A glycine sat within a helix of the target, leaving a gap among the larger side chains around it. That helix, with nearby loop and strand residues, formed the site for a nanobody designed against a bacterial stress-response A/B barrel domain-containing protein.

The target sequence: MKNEIHKANDSVLRHVVLFKFKEGTSAIDVKKVEDAFSALPTKIPQILSYEWGLNNSPEGLEKGFTHCFFLTFKSEEDRAIYLPHPDHKAFGQVLTPFLEDVLVIDYWTK

The starting nanobody: EVQLVESGGGLVQPGGSLTLSCAASGFTVRSKNMAWYRQAPGKKRELVAGIDLFDVETYMDSVKGRFTISRDNAKNSVYLQMNSLRAEDTAVYYCATETRGVGSDYDPDDYDLWGQGTLVTVSS

A model of the two together, with the target as the first chain:
């Protein structure tokens, strides 16, 4: 039996997603993406917490990324259920016609 | 260096099957929209099938139900399974991606990385 290191039992897995939309994407189509992403927490119980916002950074370093969606999972196993989930794929069908680029950052909290 | 290498083309009879492979190097196929295009003599290059970051598959109407695109992340490869082949499927088949961006509009003018192509001939 190995010694258990007391990690913070509150450590969670963050999944942070930034979108850059194609030039000329309408506000209506952007809202469809925002609403579709925001519907995922009600459909995928592995999403422990969820928030999103528009990038308002003042430093000129945003690189065209306008949207941040911030998800929390309790484990890598729950993320592995989320990524191929049918509702996540359905969201992808709403998103990809309008998407120019995506940046993803995943990390365990310290 | 970044490249795509197709293989698996050949001569096949109508109703036959072929599997095309596209091996990628210098990038991870998981991180890109990947597509198969084809070009018959005297015709424009046309989309055959695509697979996006969410594993959503797109097919041209004439191949739906006959062709299947897939991605194998462990082999860093994309495949096109072609069943029930017809004479009109005769073409050079190309694997492609765009090295910048992740859009799924499948406009071939936006794609900047192409393989050398593999010839598929469907003839009795």
């Amino acid at each position: 039996m190995k010694n258990e290191i007391h990690k913070a039992n509150d450590s969670v897995l963050r999944h942070v997603v930034l979108f850059k939309f194609k030039e000329g994407t309408s506000a209506i189509d952007v809202k469809k993406v925002e609403d579709a992403f925001s519907a995922l927490p009600t459909k995928i119980p592995q999403i422990l917490s969820y928030e999103w916002g528009l990038n308002n950074s003042p430093e000129g370093l945003e690189k065209g990324f306008t949207h941040c969606f911030f998800l929390t999972f309790k484990s890598e196993e729950d993320r592995a259920i989320y990524l191929p989930h049918p509702d996540h794929k359905a969201f992808g069908q709403v998103l990809t016609p309008f998407l120019e680029d995506v940046l993803v950052i995943d990390y365990w909290t310290k | 260096e970044v490249q795509l290498v197709e293989s698996g083309g050949g001569l096949v009879q109508p109703g036959g099957s072929l599997t095309l492979s596209c091996a990628a190097s210098g990038f991870t196929v998981r991180s890109k929209n990947m597509a198969w295009y084809r070009q018959a003599p005297g015709k424009k290059r046309e989309l055959v099938a695509g697979i996006d970051l969410f594993d959503v598959e797109t097919y041209m109407d004439s191949v739906k139900g006959r062709f299947t695109i897939s991605r194998d992340n462990a082999k860093n490869s994309v495949y096109l399974q072609m069943n029930s082949l017809r004479a009109e499927d005769t073409a050079v088949y190309y694997c492609a991606t765009e090295t910048r961006g992740v859009g799924s509009d499948y406009d071939p003018d936006d794609y900047d990385l192409w393989g050398q192509g593999t010839l598929v001939t469907v003839s009795s």

Numbering ran sequentially along each chain, without an antibody scheme. Initially, the binder's CDR2 loop laid F54 and V56 against the helix around that glycine, G92, while CDR3 reached target K22, T96 and L99 through D101. Every structure and outcome here was a computed view of the interface, not a lab measurement.

## Step 1: Trading aromatics

Basically, F54Y+Y106F pushed predicted binding sharply downward. Binder F54 had rested against target H88, G92, L95 and T96, whereas Y106 in CDR3 had no consistent partner. With a hydroxyl added to one ring and removed from the other, the nanobody could not be placed reliably. The start remained the working design.

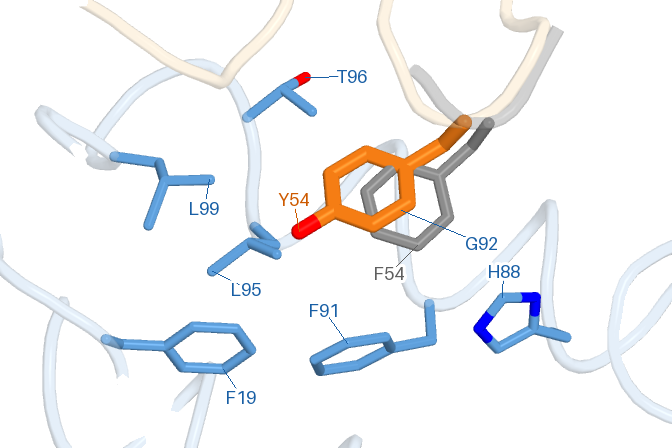
F54Y overlaid on the earlier pose, with the old side chain gray, the new one orange and target residues, including H88, G92 and L95, blue. Throughout, dashed lines are the polar contacts of just the one model drawn; some don't hold up in repeat predictions, and the text doesn't count them.

## Step 2: One hydroxyl

Adding F54Y alone was expected to make binding weaker. The pose was again uncertain, perhaps because the largely nonpolar patch had no room or partner for a hydroxyl. The smaller drop suggested that Y106F had carried its own cost.

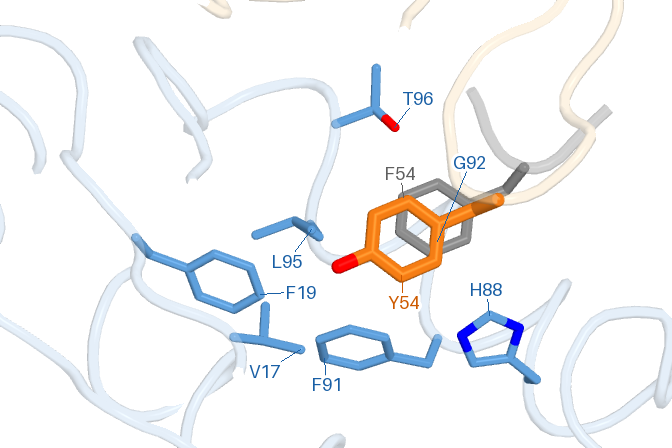
F54Y among target V17, F19, H88, G92 and L95.

## Step 3: Two acids

Variant D52N+E98S behaved as an improved binder in the prediction and became the working design. In CDR2, D52 had only grazed target T96, but neutral N52 settled against it, possibly because an amide is easier to shield from water than a charge. Binder position 98, in CDR3, made no lasting contact either way, and binder G103 lost its backbone hydrogen bond to target L99. Neither swap could be credited alone.

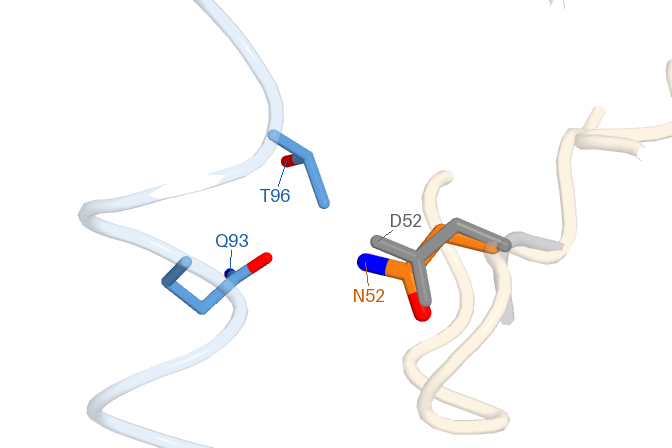
D52N beside target Q93 and T96.

## Step 4: Serine at 54

F54S drove modelled binding steeply downward. The binder's ring had by now been touching target F91 as well as H88, G92, L95 and T96. Small, polar serine presumably left that surface uncovered, and no dependable pose emerged.

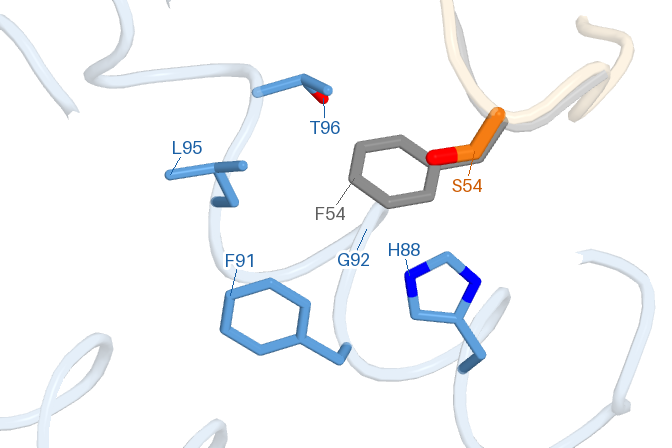
F54S overlaid on the earlier pose near target F91, G92 and L95.

## Step 5: Larger residues in CDR3

Adding G101N+D105W was predicted to weaken binding. Binder G101 had brushed target E100 and D101, while binder D105 had formed a salt bridge with K22 and leaned on P97. The swaps added bulk and removed that charge, but the uncertain placement left the cause open.

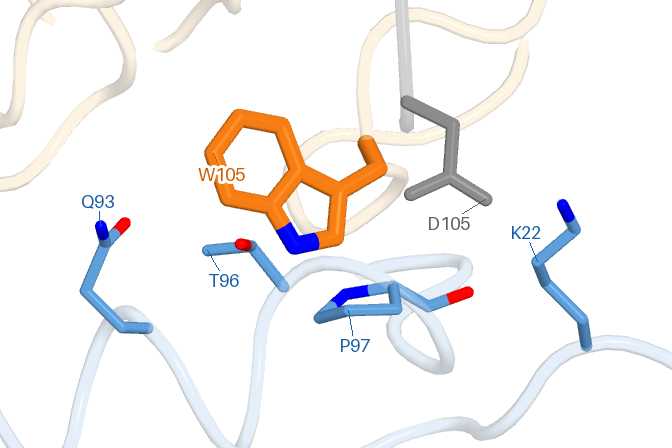
D105W overlaid on the earlier pose near target K22 and P97.

## Step 6: Smaller residues in CDR2

Variant L53V+F54G was modelled as a badly compromised binder, with no trustworthy pose. Binder L53 had only skimmed the target's L99 and V102, while F54 had covered the helix. Losing the ring was the likelier cause, given the earlier swaps there, though this pair did not isolate it.

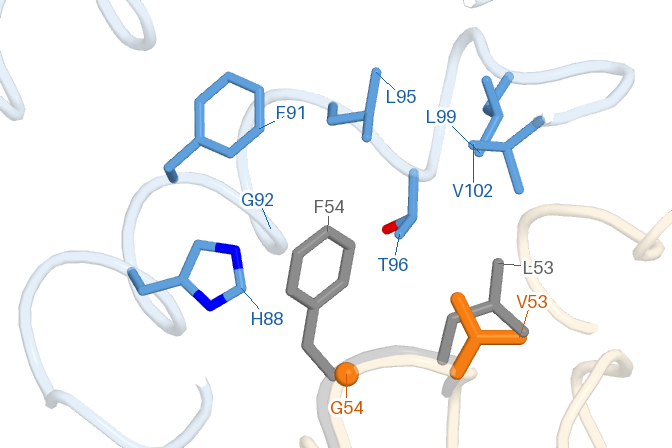
L53V+F54G overlaid on the earlier pose near target G92, L95 and L99.

## Step 7: A longer acid

Basically, D110E moved predicted binding nowhere. This CDR3 swap kept the charge and added a methylene, and neither side chain engaged the target consistently. The working design kept D110.

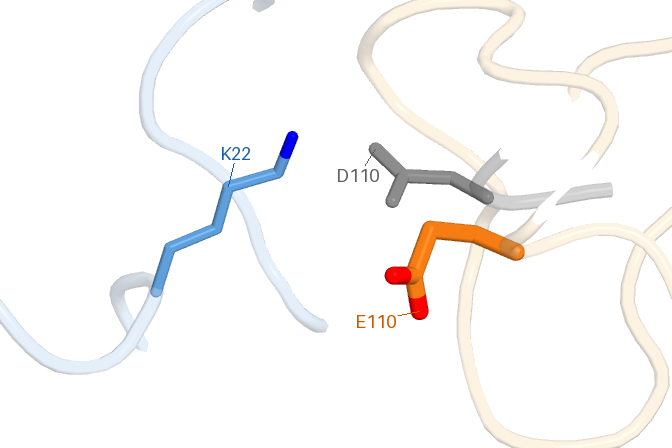
D110E with target K22.

## Step 8: A methyl at 101

Adding G101A was expected to make binding much tighter, and the swap was carried forward. Where glycine had grazed target E100 and D101, alanine nestled against K22. Binder G103 gained backbone hydrogen bonds to target K22 and L99, and binder S104 paired its backbone with that of T96, although the salt bridge from binder D105 to K22 disappeared. Alanine restricts the backbone more than glycine does, so it may have steadied CDR3 in a shape suited to those bonds.

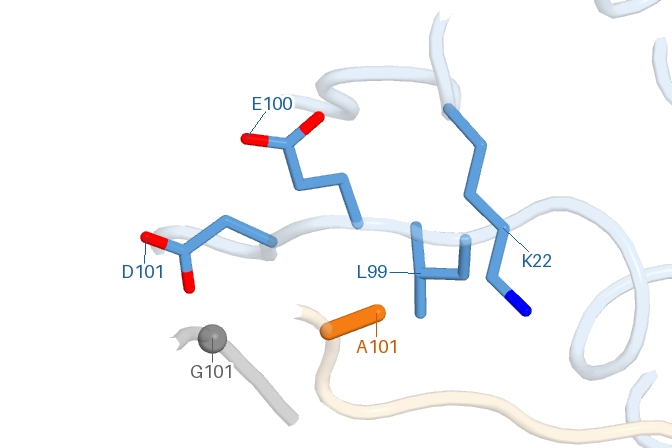
G101A beside target K22, L99, E100 and D101.

## Step 9: A charge at 111

Variant Y111D came out as a far poorer binder in the prediction. Neither residue at this CDR3 position held a target contact, yet the pose shifted. Binder N52 lost a hydrogen bond it had acquired with target Q93, F54 left F91, and V56 left K89. New contacts, including a salt bridge from binder E57 to target K89, did not compensate. The tyrosine may have supported the nanobody's own loop structure.

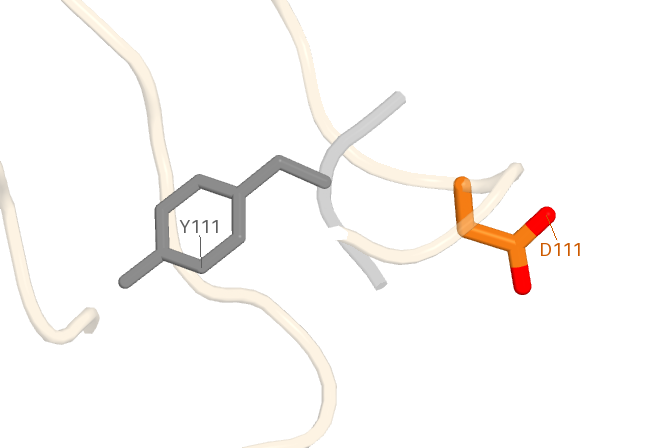
Y111D with the old binder overlaid on the new pose and no target residue near enough to draw.

## Step 10: Into CDR1

N33S pushed computed binding upward and joined the working design. Binder N33 had made glancing contact with target T96, and the shorter serine had no regular partner. The contacts did not explain the gain.

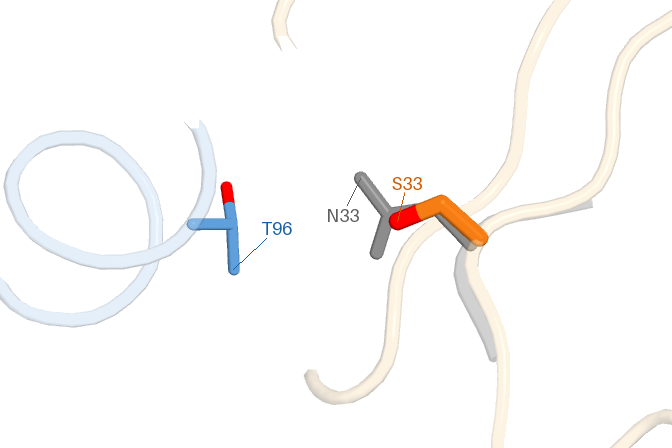
N33S near target T96.

## Step 11: A swap in each of two loops

Adding V56L+S104N was predicted to loosen binding. In CDR2, V56 had touched target K89 and Q93, but the longer leucine kept only Q93, and binder N52 lost its hydrogen bond to that glutamine. In CDR3, N104 retained the backbone pairing with target T96 and added another hydrogen bond there, apparently too little to offset the losses.

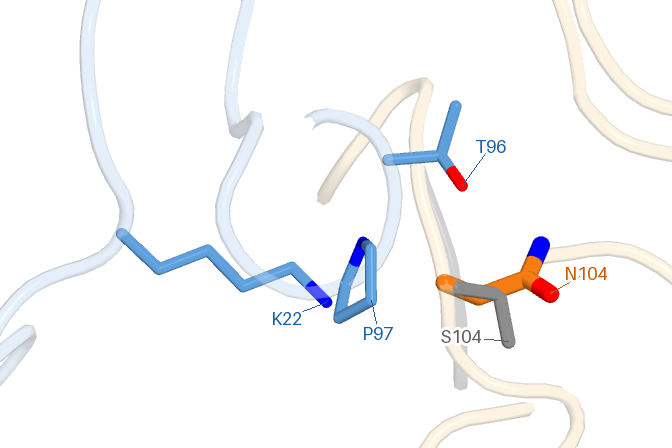
S104N beside target K22, T96 and P97.

## Step 12: Glycine at 101

Variant A101G behaved as a weaker binder in the model. Binder A101 now sat lightly against target K22, L99 and E100, and glycine kept only the faint contacts with L99 and E100. So small a contact change fitted the idea that alanine helped mainly by shaping the loop.

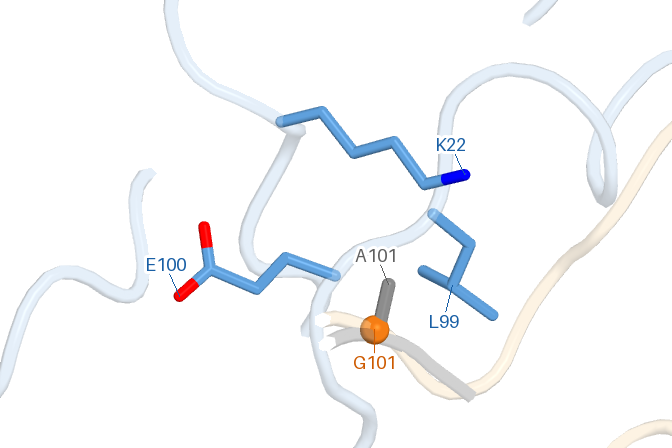
A101G beside target K22, L99 and E100.

## Step 13: Side chains at 103 and 104

Basically, G103Y+S104L sent predicted binding far downward. Binder G103 had hydrogen-bonded through its backbone to target K22 and L99, and S104 to T96. The variant had no reliable pose, perhaps because larger side chains kept this stretch of CDR3 from lying close.

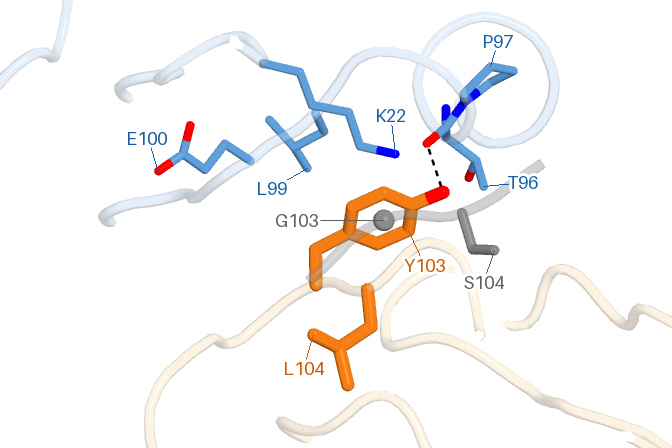
G103Y+S104L near target K22, T96 and L99.

## Step 14: An amide at 54

Adding F54N was expected to make binding much weaker. The binder's phenylalanine had spanned the helix from target H88 to T96, and with asparagine no clear placement remained. Like serine, it was probably too small and polar for this patch.

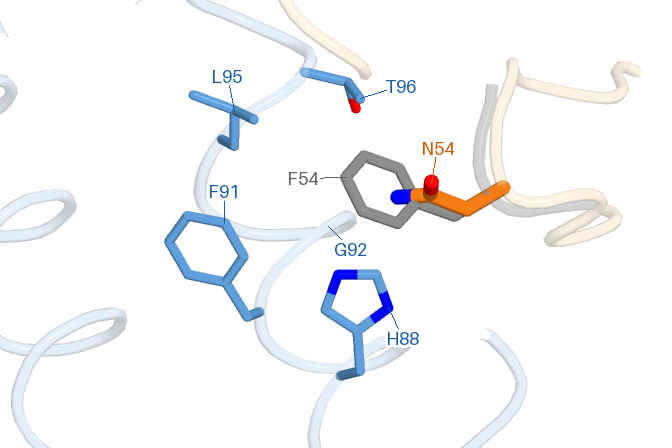
F54N overlaid on the earlier pose near target H88, G92 and T96.

## Step 15: Valine and glutamate

Variant L53V+S104E was modelled as a much poorer binder. V53 lost leucine's slight contact with target L99. E104 touched target T96 and P97 and hydrogen-bonded to T96, but gave up the backbone pairing. CDR2 also rearranged its contacts: N52's hydrogen bond moved from target Q93 to T96, F54 traded F91 for L99, and V56 traded K89 for G92. Either swap could have been responsible.

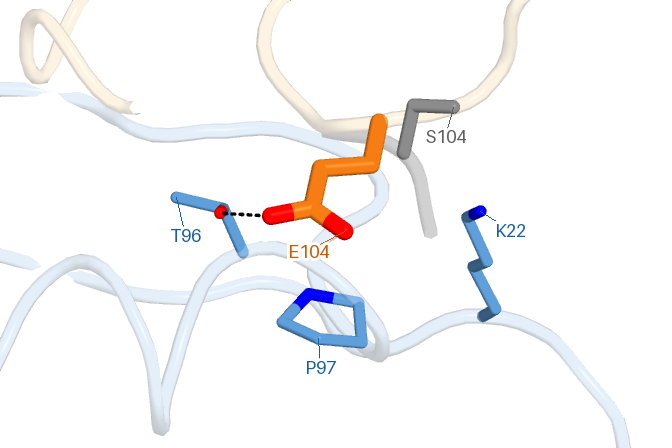
S104E beside target K22, T96 and P97.

## Step 16: A ring at 104

S104Y pushed computed binding sharply downward. Binder Y104 kept serine's backbone bond with target T96, so the contacts offered no explanation. Still, every variant with a larger residue here had fared worse, suggesting that the loop preferred a small one.

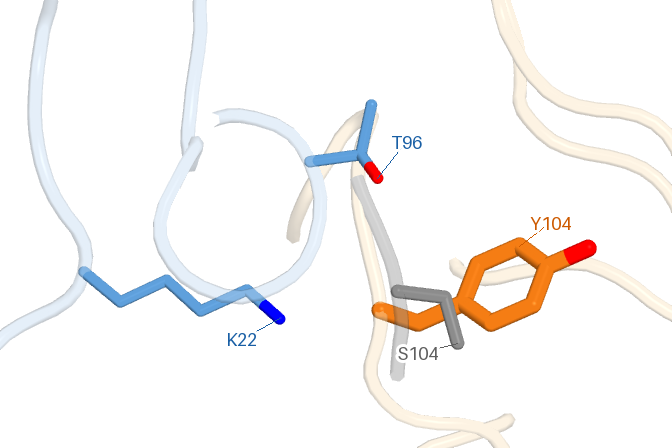
S104Y beside target K22 and T96.

## Step 17: Proline at 101

Adding A101P was predicted to weaken binding greatly. Proline pressed against target D101 in place of alanine's light contacts with K22, L99 and E100. Binder G103 lost its hydrogen bond to target K22, and binder D105 came away from P97. Proline restricts the backbone even more than alanine, but presumably favored a less suitable shape.

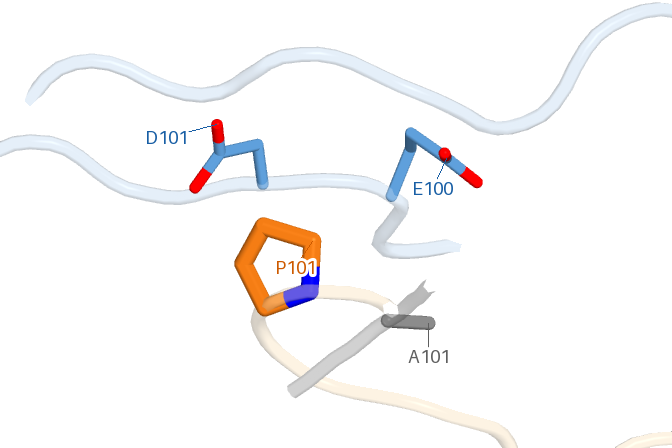
A101P near target E100 and D101, with the old binder overlaid on the new pose.

## Step 18: More hydrophobic surface

Variant L53F+V102I behaved as a severely compromised binder in the prediction. Binder L53 had scarcely reached target L99, whereas F53 lay against both T96 and L99. Binder I102 kept valine's contacts with target L99 and D101 and its backbone bond with E100, and also reached the target's own V102. Contact grew, which left the drop unexplained.

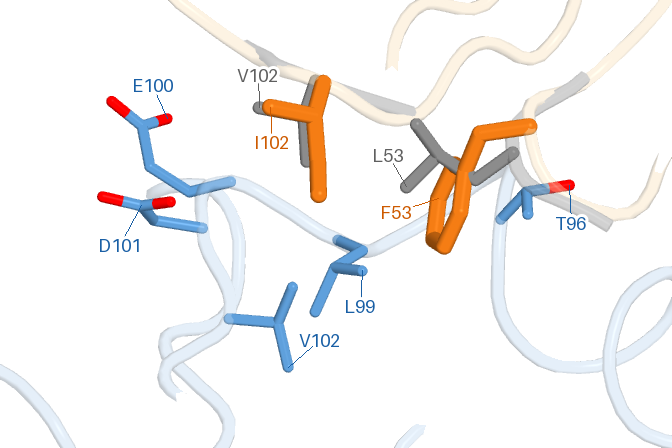
L53F+V102I among target T96, L99, E100, D101 and V102.

## Step 19: A ring at 52

Basically, N52F drove modelled binding far downward. Binder F52 still touched target T96 but had no amide to hydrogen-bond with Q93. Binder L53 and V56 picked up target V102 and G92, respectively, while F54 lost T96, suggesting that the new ring crowded its neighbor.

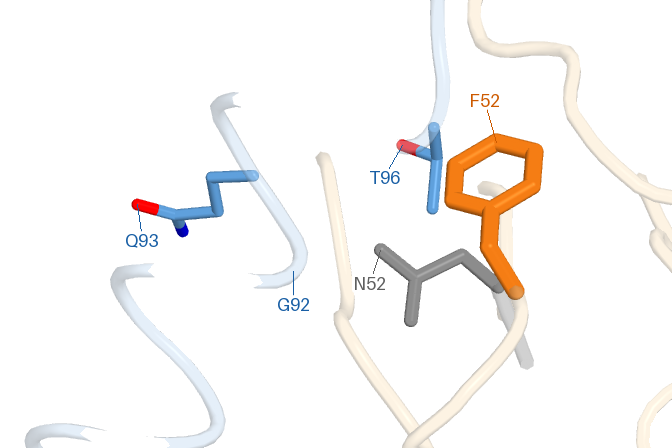
N52F beside target G92, Q93 and T96.

## What the target wanted

The best design carried N33S+D52N+E98S+G101A. It was predicted to bind far better than the start, with a confidently modelled interface.

Its sequence: EVQLVESGGGLVQPGGSLTLSCAASGFTVRSKSMAWYRQAPGKKRELVAGINLFDVETYMDSVKGRFTISRDNAKNSVYLQMNSLRAEDTAVYYCATSTRAVGSDYDPDDYDLWGQGTLVTVSS

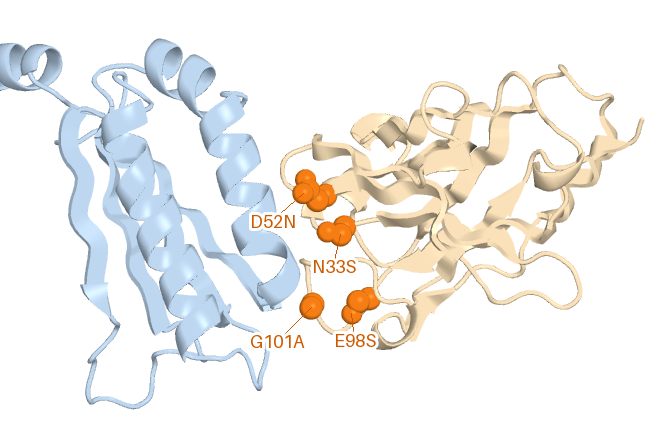
The final complex, with the target pale blue, the binder pale orange and the side chains changed by N33S+D52N+E98S+G101A as orange spheres.

Along the target's helix, the predictions favored phenylalanine at binder position 54, lying over G92 among H88, F91, L95 and T96. Beside it, they favored a neutral amide at 52 for target Q93 and T96, and a compact valine at 56 for K89 and Q93, although 56 was only changed as part of a pair.

In CDR3, they favored modest side chains and close backbone contact: alanine at 101, then V102, G103 and S104 pairing with the backbones of target E100, L99 and T96. Binder D105 rested on target P97, and its salt bridge appeared dispensable. Away from direct contact, serine was preferred to asparagine at 33, and tyrosine to aspartate at 111.

The predictions argued against a hydroxylated ring or a small residue at binder position 54, phenylalanine at 52, glycine or proline at 101, and added bulk around 103 and 104.